Side-chain changes in a nanobody modelled against aminodeoxychorismate lyase

A leucine near the start of the target chain stood out in the modelled site, where it sat on a helix with binder side chains gathered around it. The target was aminodeoxychorismate lyase from Clostridiales bacterium GWB2_37_7, possibly a single domain of it, and the binder was a 112-residue nanobody. All structures and effects were computed, not measured, with each effect coming from a comparison of predicted interfaces.

Target sequence: MTLDQVVILASIIEREAKWDKDRKTISAVFHNRLKKNMKLESCATVQYLLKDQKPDLTYEDLKVDSPYNTYMYAGLPIGPISSPGAKSIEAALYPDDVDYLFFFVSKDGSHIFSRTYEEHLNAQNKLK

Starting nanobody: EVQLVESGGGLVQAGGSLRLSCVASGIIDPDGFMAWYRQPPGNERDWVATIWKGETIYADSVKGRFTVSRDNAKNTLYLQMNSLEPEDTATYYCWDLKNSIWGQGTLVTVSS

Structure prediction before any mutation:
Amino acid sequence: MTLDQVVILASIIEREAKWDKDRKTISAVFHNRLKKNMKLESCATVQYLLKDQKPDLTYEDLKVDSPYNTYMYAGLPIGPISSPGAKSIEAALYPDDVDYLFFFVSKDGSHIFSRTYEEHLNAQNKLK
Amino acid sequence: EVQLVESGGGLVQAGGSLRLSCVASGIIDPDGFMAWYRQPPGNERDWVATIWKGETIYADSVKGRFTVSRDNAKNTLYLQMNSLEPEDTATYYCWDLKNSIWGQGTLVTVSS
Repeated sequence: MTLDQVVILASIIEREAKWDKDRKTISAVFHNRLKKNMKLESCATVQYLLKDQKPDLTYEDLKVDSPYNTYMYAGLPIGPISSPGAKSIEAALYPDDVDYLFFFVSKDGSHIFSRTYEEHLNAQNKLK
Repeated sequence: EVQLVESGGGLVQAGGSLRLSCVASGIIDPDGFMAWYRQPPGNERDWVATIWKGETIYADSVKGRFTVSRDNAKNTLYLQMNSLEPEDTATYYCWDLKNSIWGQGTLVTVSS
């Protein structure tokens, strides 16, 4: 990874993680998706776009056509989306060694990780 | 044990310049990941700039005005700050990833 890529990834981790304990695992999901050429699909990148978007985002924000929108394009966004903290930079460089590909945010702000889309859906349904 | 000590802070008028130094007390990886952060009064610590393997990257708010450099012979990381603005007022911290250490900080005050 280049320095630019480390800082960009760290800026996403900074916005996704509420708890330090999740940073390296969130990083692992993003690293695994990049390796598989999967879209990162980070809500934080879309939330960043809302600051750059017209107030007429009255429908699915996930469809905004921007190089920052990780729901539209695979790979890292074109630039950082936040001021990355030191622990997020560390997590970007040294992710957990796990095979997770999916996560969602639980009620307390912690993340629940899954290896497959089916596991992801099942975990979400249990928490309804 | 490695310690980082920042210096060079002070009071300066807007448009002025300062050069901050971060001296390491032990052996630092000459290609290691180091960064500058700053903490404005009453606010959280914000990322300013990073150096790794000779490459540098800057926060948008300081790009073009601040320059990071490293003198490995002196175990020193520098932050050259030009065209200073009142919004640059903060305590500036040096950070080293490998040792997970911060310096004590040096205060920069920019008056209008």

Numbering was sequential along each chain and followed no antibody scheme. The leucine, target L3, shared a helical stretch with D4, V6 and V7. Another stretch carried A86, I89, E90 and L93, preceded by a loop of S83, P84 and G85. The binder's CDR1 and CDR2 loops met the first stretch, with CDR1 also reaching the second, where CDR3 lay. Framework residues Y37 and W47 contacted the target loop. Each step made one change to the best design so far, initially the starting nanobody.

The first step, T50G, removed a CDR2 side chain that packed against target L3. With this change in the binder, predicted affinity fell. No reliable pose emerged, so the new contacts were unknown. Glycine offers no side chain to L3 and makes the backbone more flexible, and either effect could have contributed.

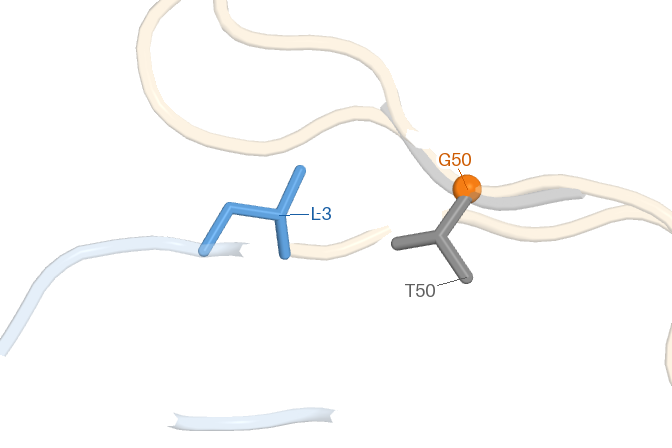
T50G beside target L3, with the old side chain in gray, the new residue in orange and target residues in blue. In every panel, a dashed line is a polar contact in that particular model; the text goes by what most predictions agree on, which may be fewer bonds.

W95Y replaced a CDR3 tryptophan that rested on target A86 and I89. Against the target, the variant was predicted to perform far worse than the best design so far, and it could not be placed with confidence. Tyrosine is aromatic too, but its smaller ring and polar hydroxyl probably covered this nonpolar patch less well.

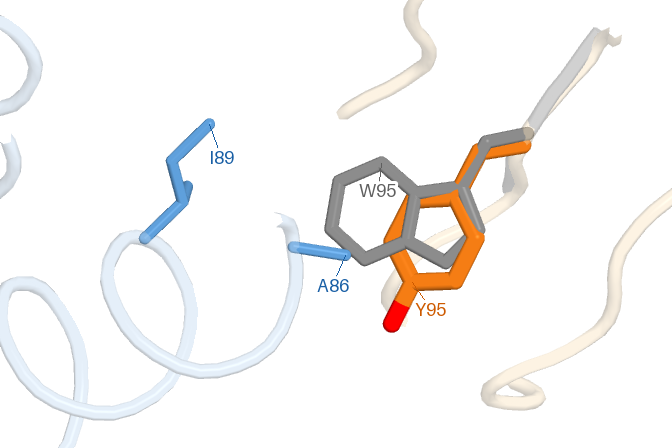
W95Y with target A86 and I89.

L97R put a positive charge in CDR3, where the leucine packed against target E90. The prediction marked it as a heavy loss for binding, with no dependable pose. Although arginine can pair with glutamate, a nearby opposite charge does not guarantee a salt bridge. The long, charged side chain may have fitted poorly where a compact nonpolar one had been.

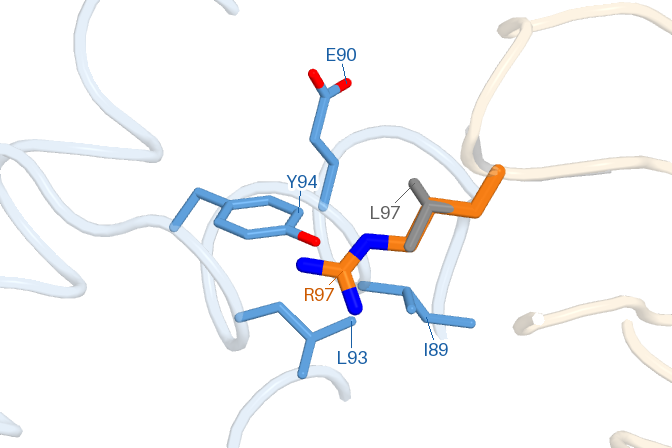
L97R laid onto the earlier design's pose, with target I89, E90, L93 and Y94.

E55I exchanged a CDR2 glutamate that lay against target L3 for a hydrophobic residue. With it, the modelled complex seemed much more loosely bound, and its arrangement was uncertain. The original contact did not explain this, since isoleucine would ordinarily suit a leucine neighbour. Branching close to the backbone may have disturbed the loop, or the glutamate's polar end may have mattered.

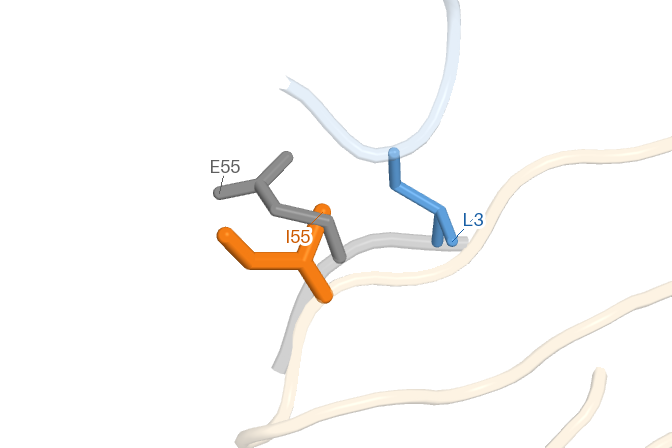
E55I next to target L3.

I57R altered the CDR2 residue that packed against target L3, D4 and V7. Compared with the best design so far, the variant showed essentially no change in predicted affinity, and it was not kept. The arginine retained those contacts, reached P80 and formed a salt bridge with D4. Elsewhere, binder W52 met target V6, binder E55 hydrogen-bonded to the backbone of L3, and binder L97 touched target Y94. The cost of partly burying a charge may have cancelled these additions.

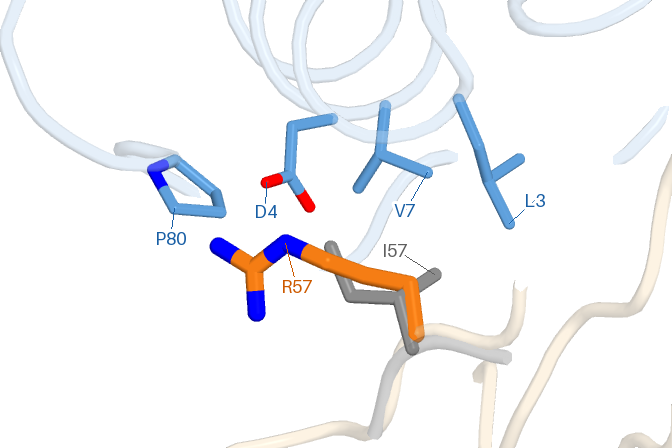
I57R with target L3, D4, V7 and P80.

W52L shrank a CDR2 tryptophan that contacted both target L3 and L93. The variant was flagged as probably looser in the prediction, and it yielded no trustworthy pose. Leucine preserved the hydrophobic character but likely lacked the reach to span the two helical stretches.

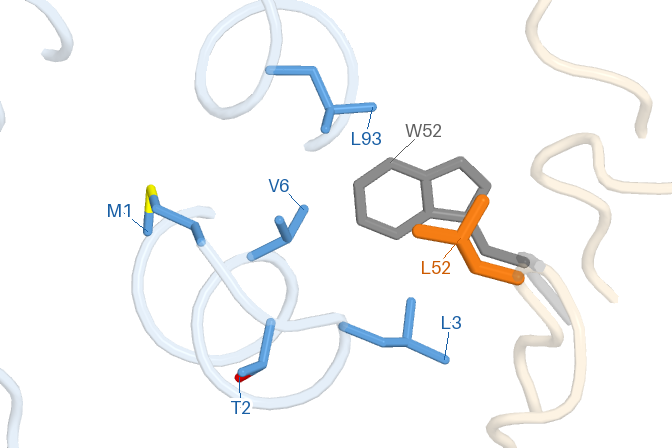
W52L with target M1, T2, L3, V6 and L93.

L97H returned to the CDR3 leucine lying against target E90. When histidine was introduced, computed affinity dropped sharply, and the binder's position was left unresolved. A flat, polar ring was apparently a poor substitute for the branched aliphatic side chain.

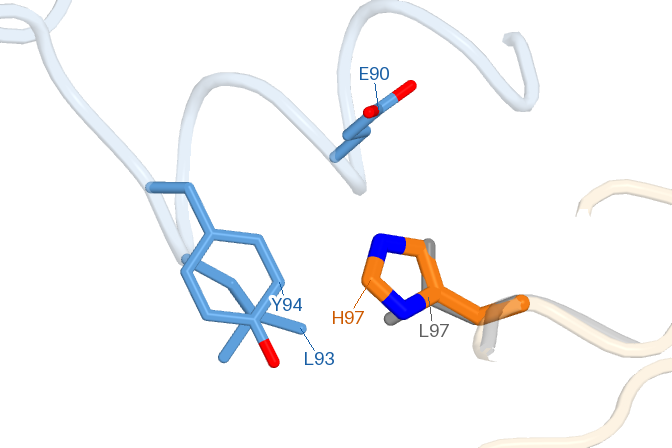
L97H laid onto the earlier design's pose, with target E90, L93 and Y94.

L97I replaced the same leucine, still packed against target E90, with its isomer. This variant was predicted to perform on par with the best design so far, and leucine was retained. The isoleucine kept the contact with E90 and also touched target L93 and Y94. Matching size and hydrophobicity probably accounted for the tolerance, though the wider contact brought no evident benefit.

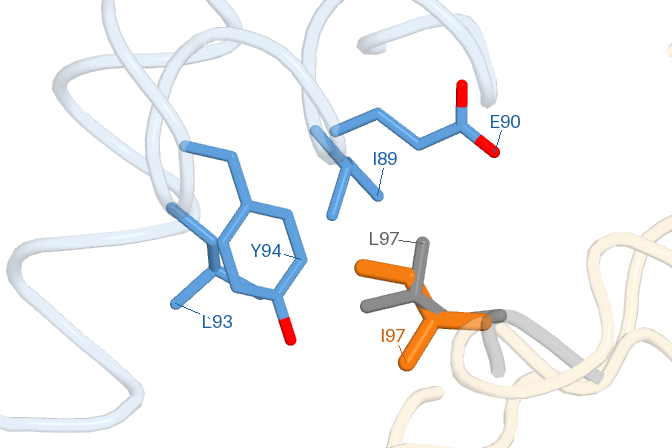
L97I with target I89, E90, L93 and Y94.

W52F substituted a single aromatic ring for the tryptophan between target L3 and L93. The calculation counted it as a loss for binding and gave no reliable structure of the complex. Taken with the leucine variant, this suggested that neither hydrophobicity nor aromaticity was sufficient, and that the position favored the broad indole ring.

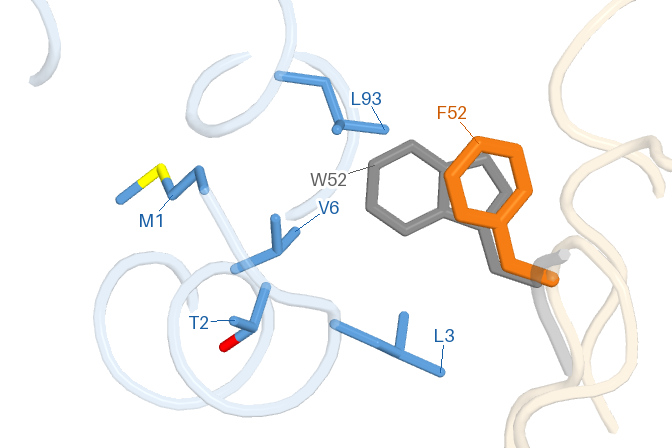
W52F with target M1, T2, L3, V6 and L93.

F33G deleted the CDR1 side chain that sat among target L3, V6, I89 and L93. The resulting complex seemed far more loosely bound in the model, which did not settle on a convincing pose. Glycine presumably left a gap in the nonpolar cluster where the two helical stretches met.

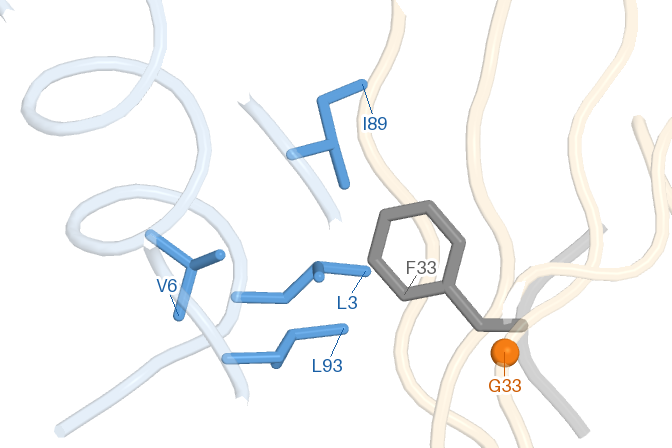
F33G with target L3, V6, I89 and L93.

T56D added a negative charge at a CDR2 position that only grazed target L3. Relative to the best design so far, predicted affinity was about unchanged, and the change was set aside. The aspartate was equally marginal to the interface, which likely explained its small effect. Binder W52 gained contact with target V6, binder E55 a hydrogen bond to the L3 backbone, and binder L97 contact with target L93, all without a clear advantage.

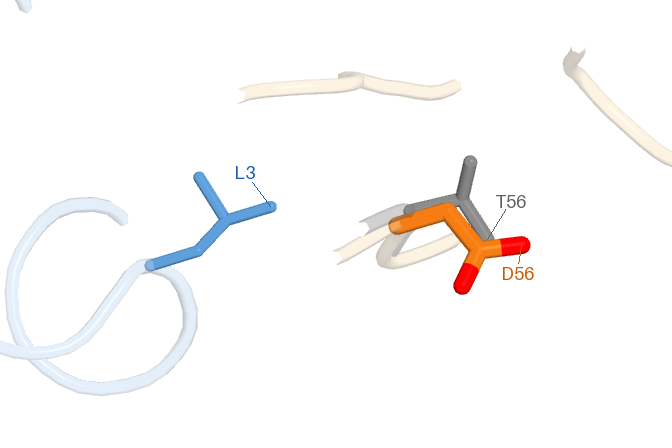
T56D near target L3.

L97W placed the largest side chain where leucine met target E90. The prediction flagged it as probably much looser, and no pose could be trusted. The indole may have been too bulky to lie against this part of the helix without displacing the binder.

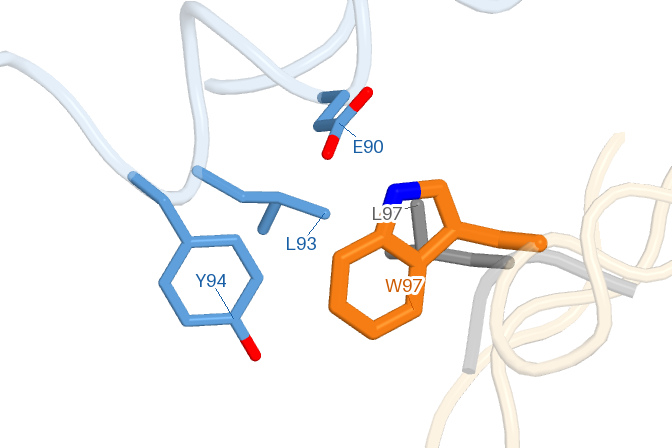
L97W with target E90, L93 and Y94.

L97F tried a smaller, wholly nonpolar ring in place of the leucine against target E90. With phenylalanine there, expected affinity fell steeply, again without a well-defined complex. Polarity alone therefore could not account for the losses at position 97. Shape seemed to matter, because only leucine and isoleucine were tolerated among the residues tried.

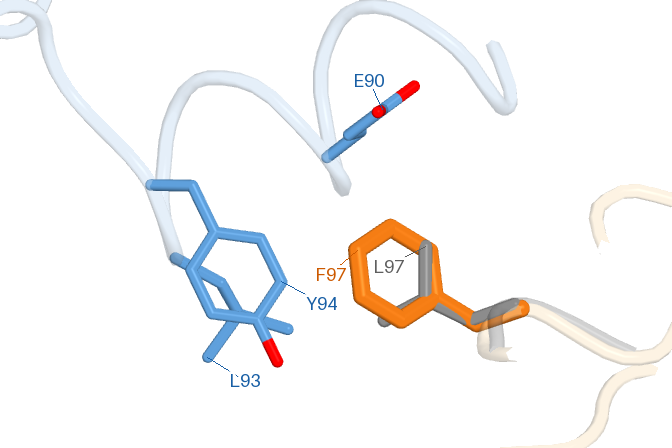
L97F laid onto the earlier design's pose, with target E90, L93 and Y94.

T50A trimmed the CDR2 threonine that packed against target L3 to a methyl group. The variant was predicted to perform better against the target and became the best design so far. The alanine itself made only glancing contact with L3. However, binder W52 now reached target T2 and V6, and binder L97 reached target L93, while binder F33 lost V6. The smaller side chain may have let its neighbours settle against the target while keeping a methyl group and a backbone restraint that glycine lacked.

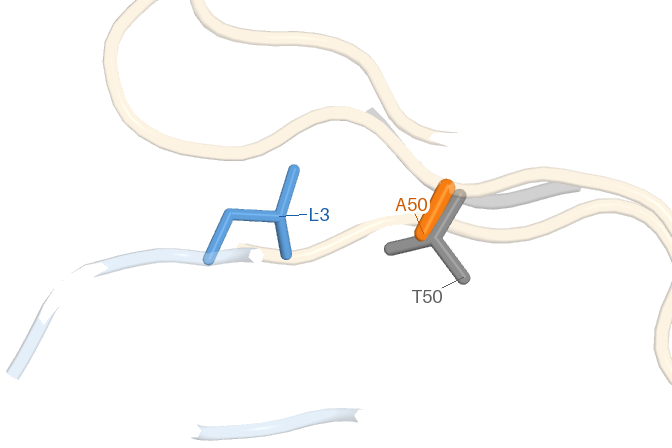
T50A beside target L3.

F33L, made with T50A in place, changed the CDR1 ring that now contacted target L3, I89 and L93. The model judged it a gain for binding, and it was carried forward. The leucine held L3 and I89 but gave up L93. Binder A50 came to pack against L3, and binder Y37 against target A86. A smaller hydrophobic residue plausibly filled the cluster while allowing the surrounding surfaces to approach more closely.

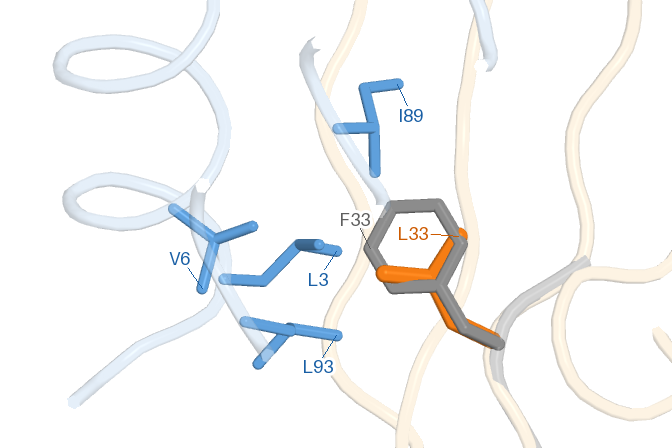
F33L with target L3, V6, I89 and L93.

K98E, added to F33L/T50A, reversed the charge of a CDR3 residue that had no persistent contact with the target. The modelled complex seemed more tightly bound, and this variant became the best design so far. The glutamate made no persistent contact either, so the contacts did not explain the gain. An effect on loop conformation or longer-range electrostatics was possible but untested.

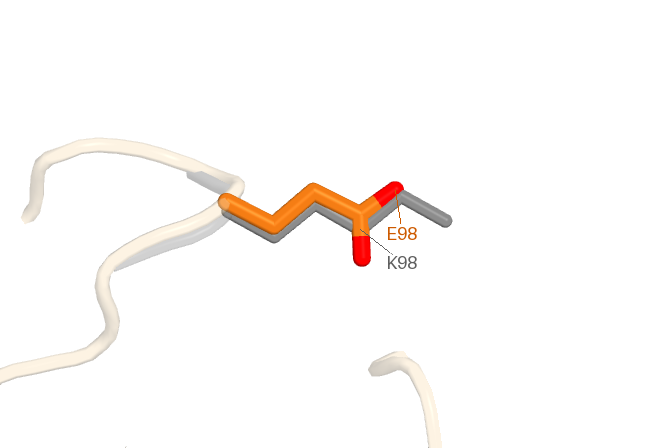
K98E, with no target residue close enough to be drawn.

A50G removed the methyl group that packed against target L3 in the F33L/T50A/K98E design. In comparison with that design, the variant showed a loss of predicted affinity, and alanine stayed. The glycine scarcely reached L3, and new contacts of binder W47 with target I89 and binder E55 with target T2 did not compensate. Glycine had now lost ground in two backgrounds, suggesting that a small side chain served better than none.

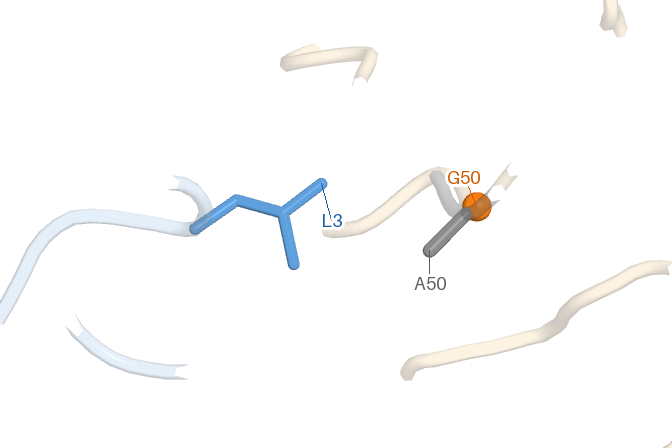
A50G beside target L3.

L33N swapped the CDR1 leucine against target L3 and I89 for a polar residue of similar size. It was flagged in the calculation as probably far looser, and its placement on the target was unreliable. An amide would likely have found few hydrogen-bond partners among these nonpolar side chains. Together with the glycine result, this pointed to a need for hydrophobic bulk at position 33.

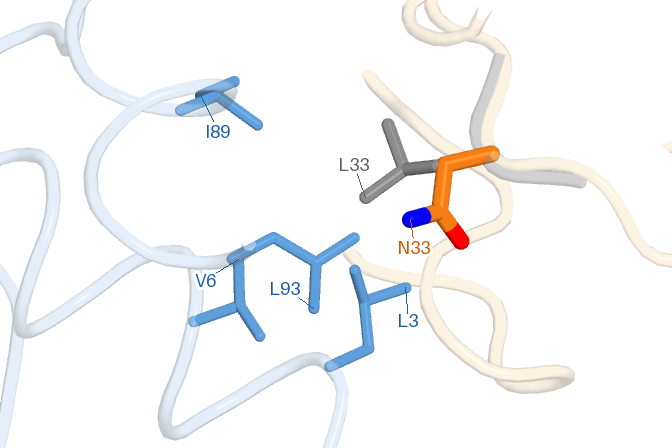
L33N laid onto the earlier design's pose, with target L3, V6, I89 and L93.

T56S removed a methyl group from the CDR2 threonine that brushed target L3. With serine in the binder, predicted affinity held roughly level, and the change was not adopted. The serine also made only slight contact with L3. As with aspartate, the position seemed too peripheral to matter much.

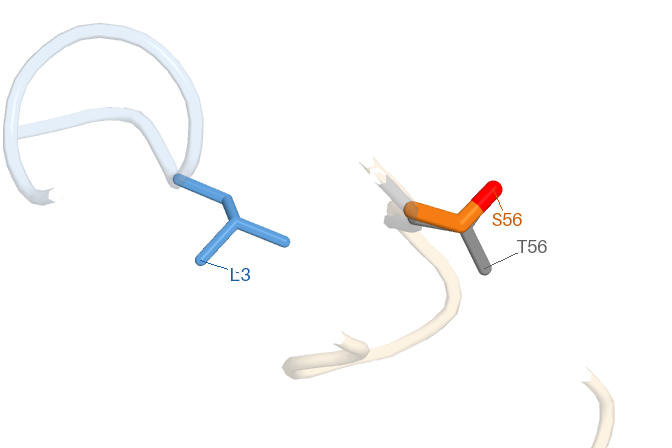
T56S near target L3.

The best design overall was F33L/T50A/K98E. It was predicted to bind far better than the starting nanobody, and its interface was modelled with confidence.

Final nanobody: EVQLVESGGGLVQAGGSLRLSCVASGIIDPDGLMAWYRQPPGNERDWVAAIWKGETIYADSVKGRFTVSRDNAKNTLYLQMNSLEPEDTATYYCWDLENSIWGQGTLVTVSS

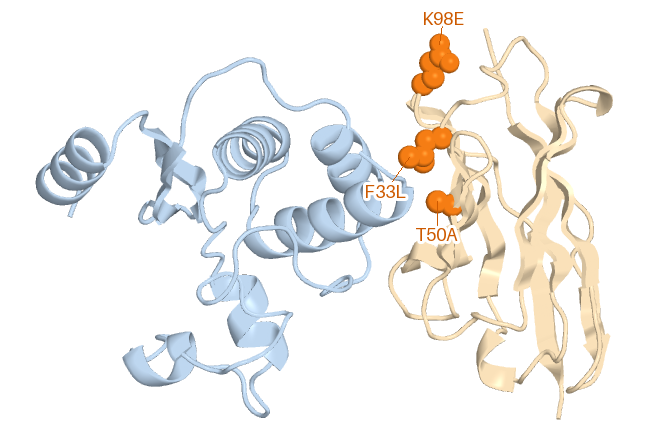
The whole final complex, with the target in pale blue, the binder in pale orange and the side chains that differ from the start as orange spheres.

Overall, the predictions favored close-fitting nonpolar packing around target L3 and along the helix from A86 to L93. At binder position 33 they favored a hydrophobic residue, with leucine ahead of phenylalanine once A50 was present, and at position 50 alanine over threonine or glycine. They favored tryptophan at 52, covering target T2, L3, V6 and L93, and at 95, covering A86 and I89. Position 97, against target E90 and Y94, suited leucine or isoleucine. Glutamate was preferred to isoleucine at 55, where it hydrogen-bonded to the L3 backbone in the final model, and to lysine at 98, for reasons that remained unclear.

Binder position 56 tolerated aspartate or serine, and 57 accepted arginine as well as isoleucine. Framework Y37 hydrogen-bonded to the backbone of target P84 and A86, W47 packed on V7 and P84 with a backbone hydrogen bond to S83, and W102 rested on A86, but none of these was varied, so their importance was untested. The predictions argued against glycine at 33 or 50, a polar amide at 33, smaller replacements for the tryptophans at 52 and 95, and rings or arginine at 97.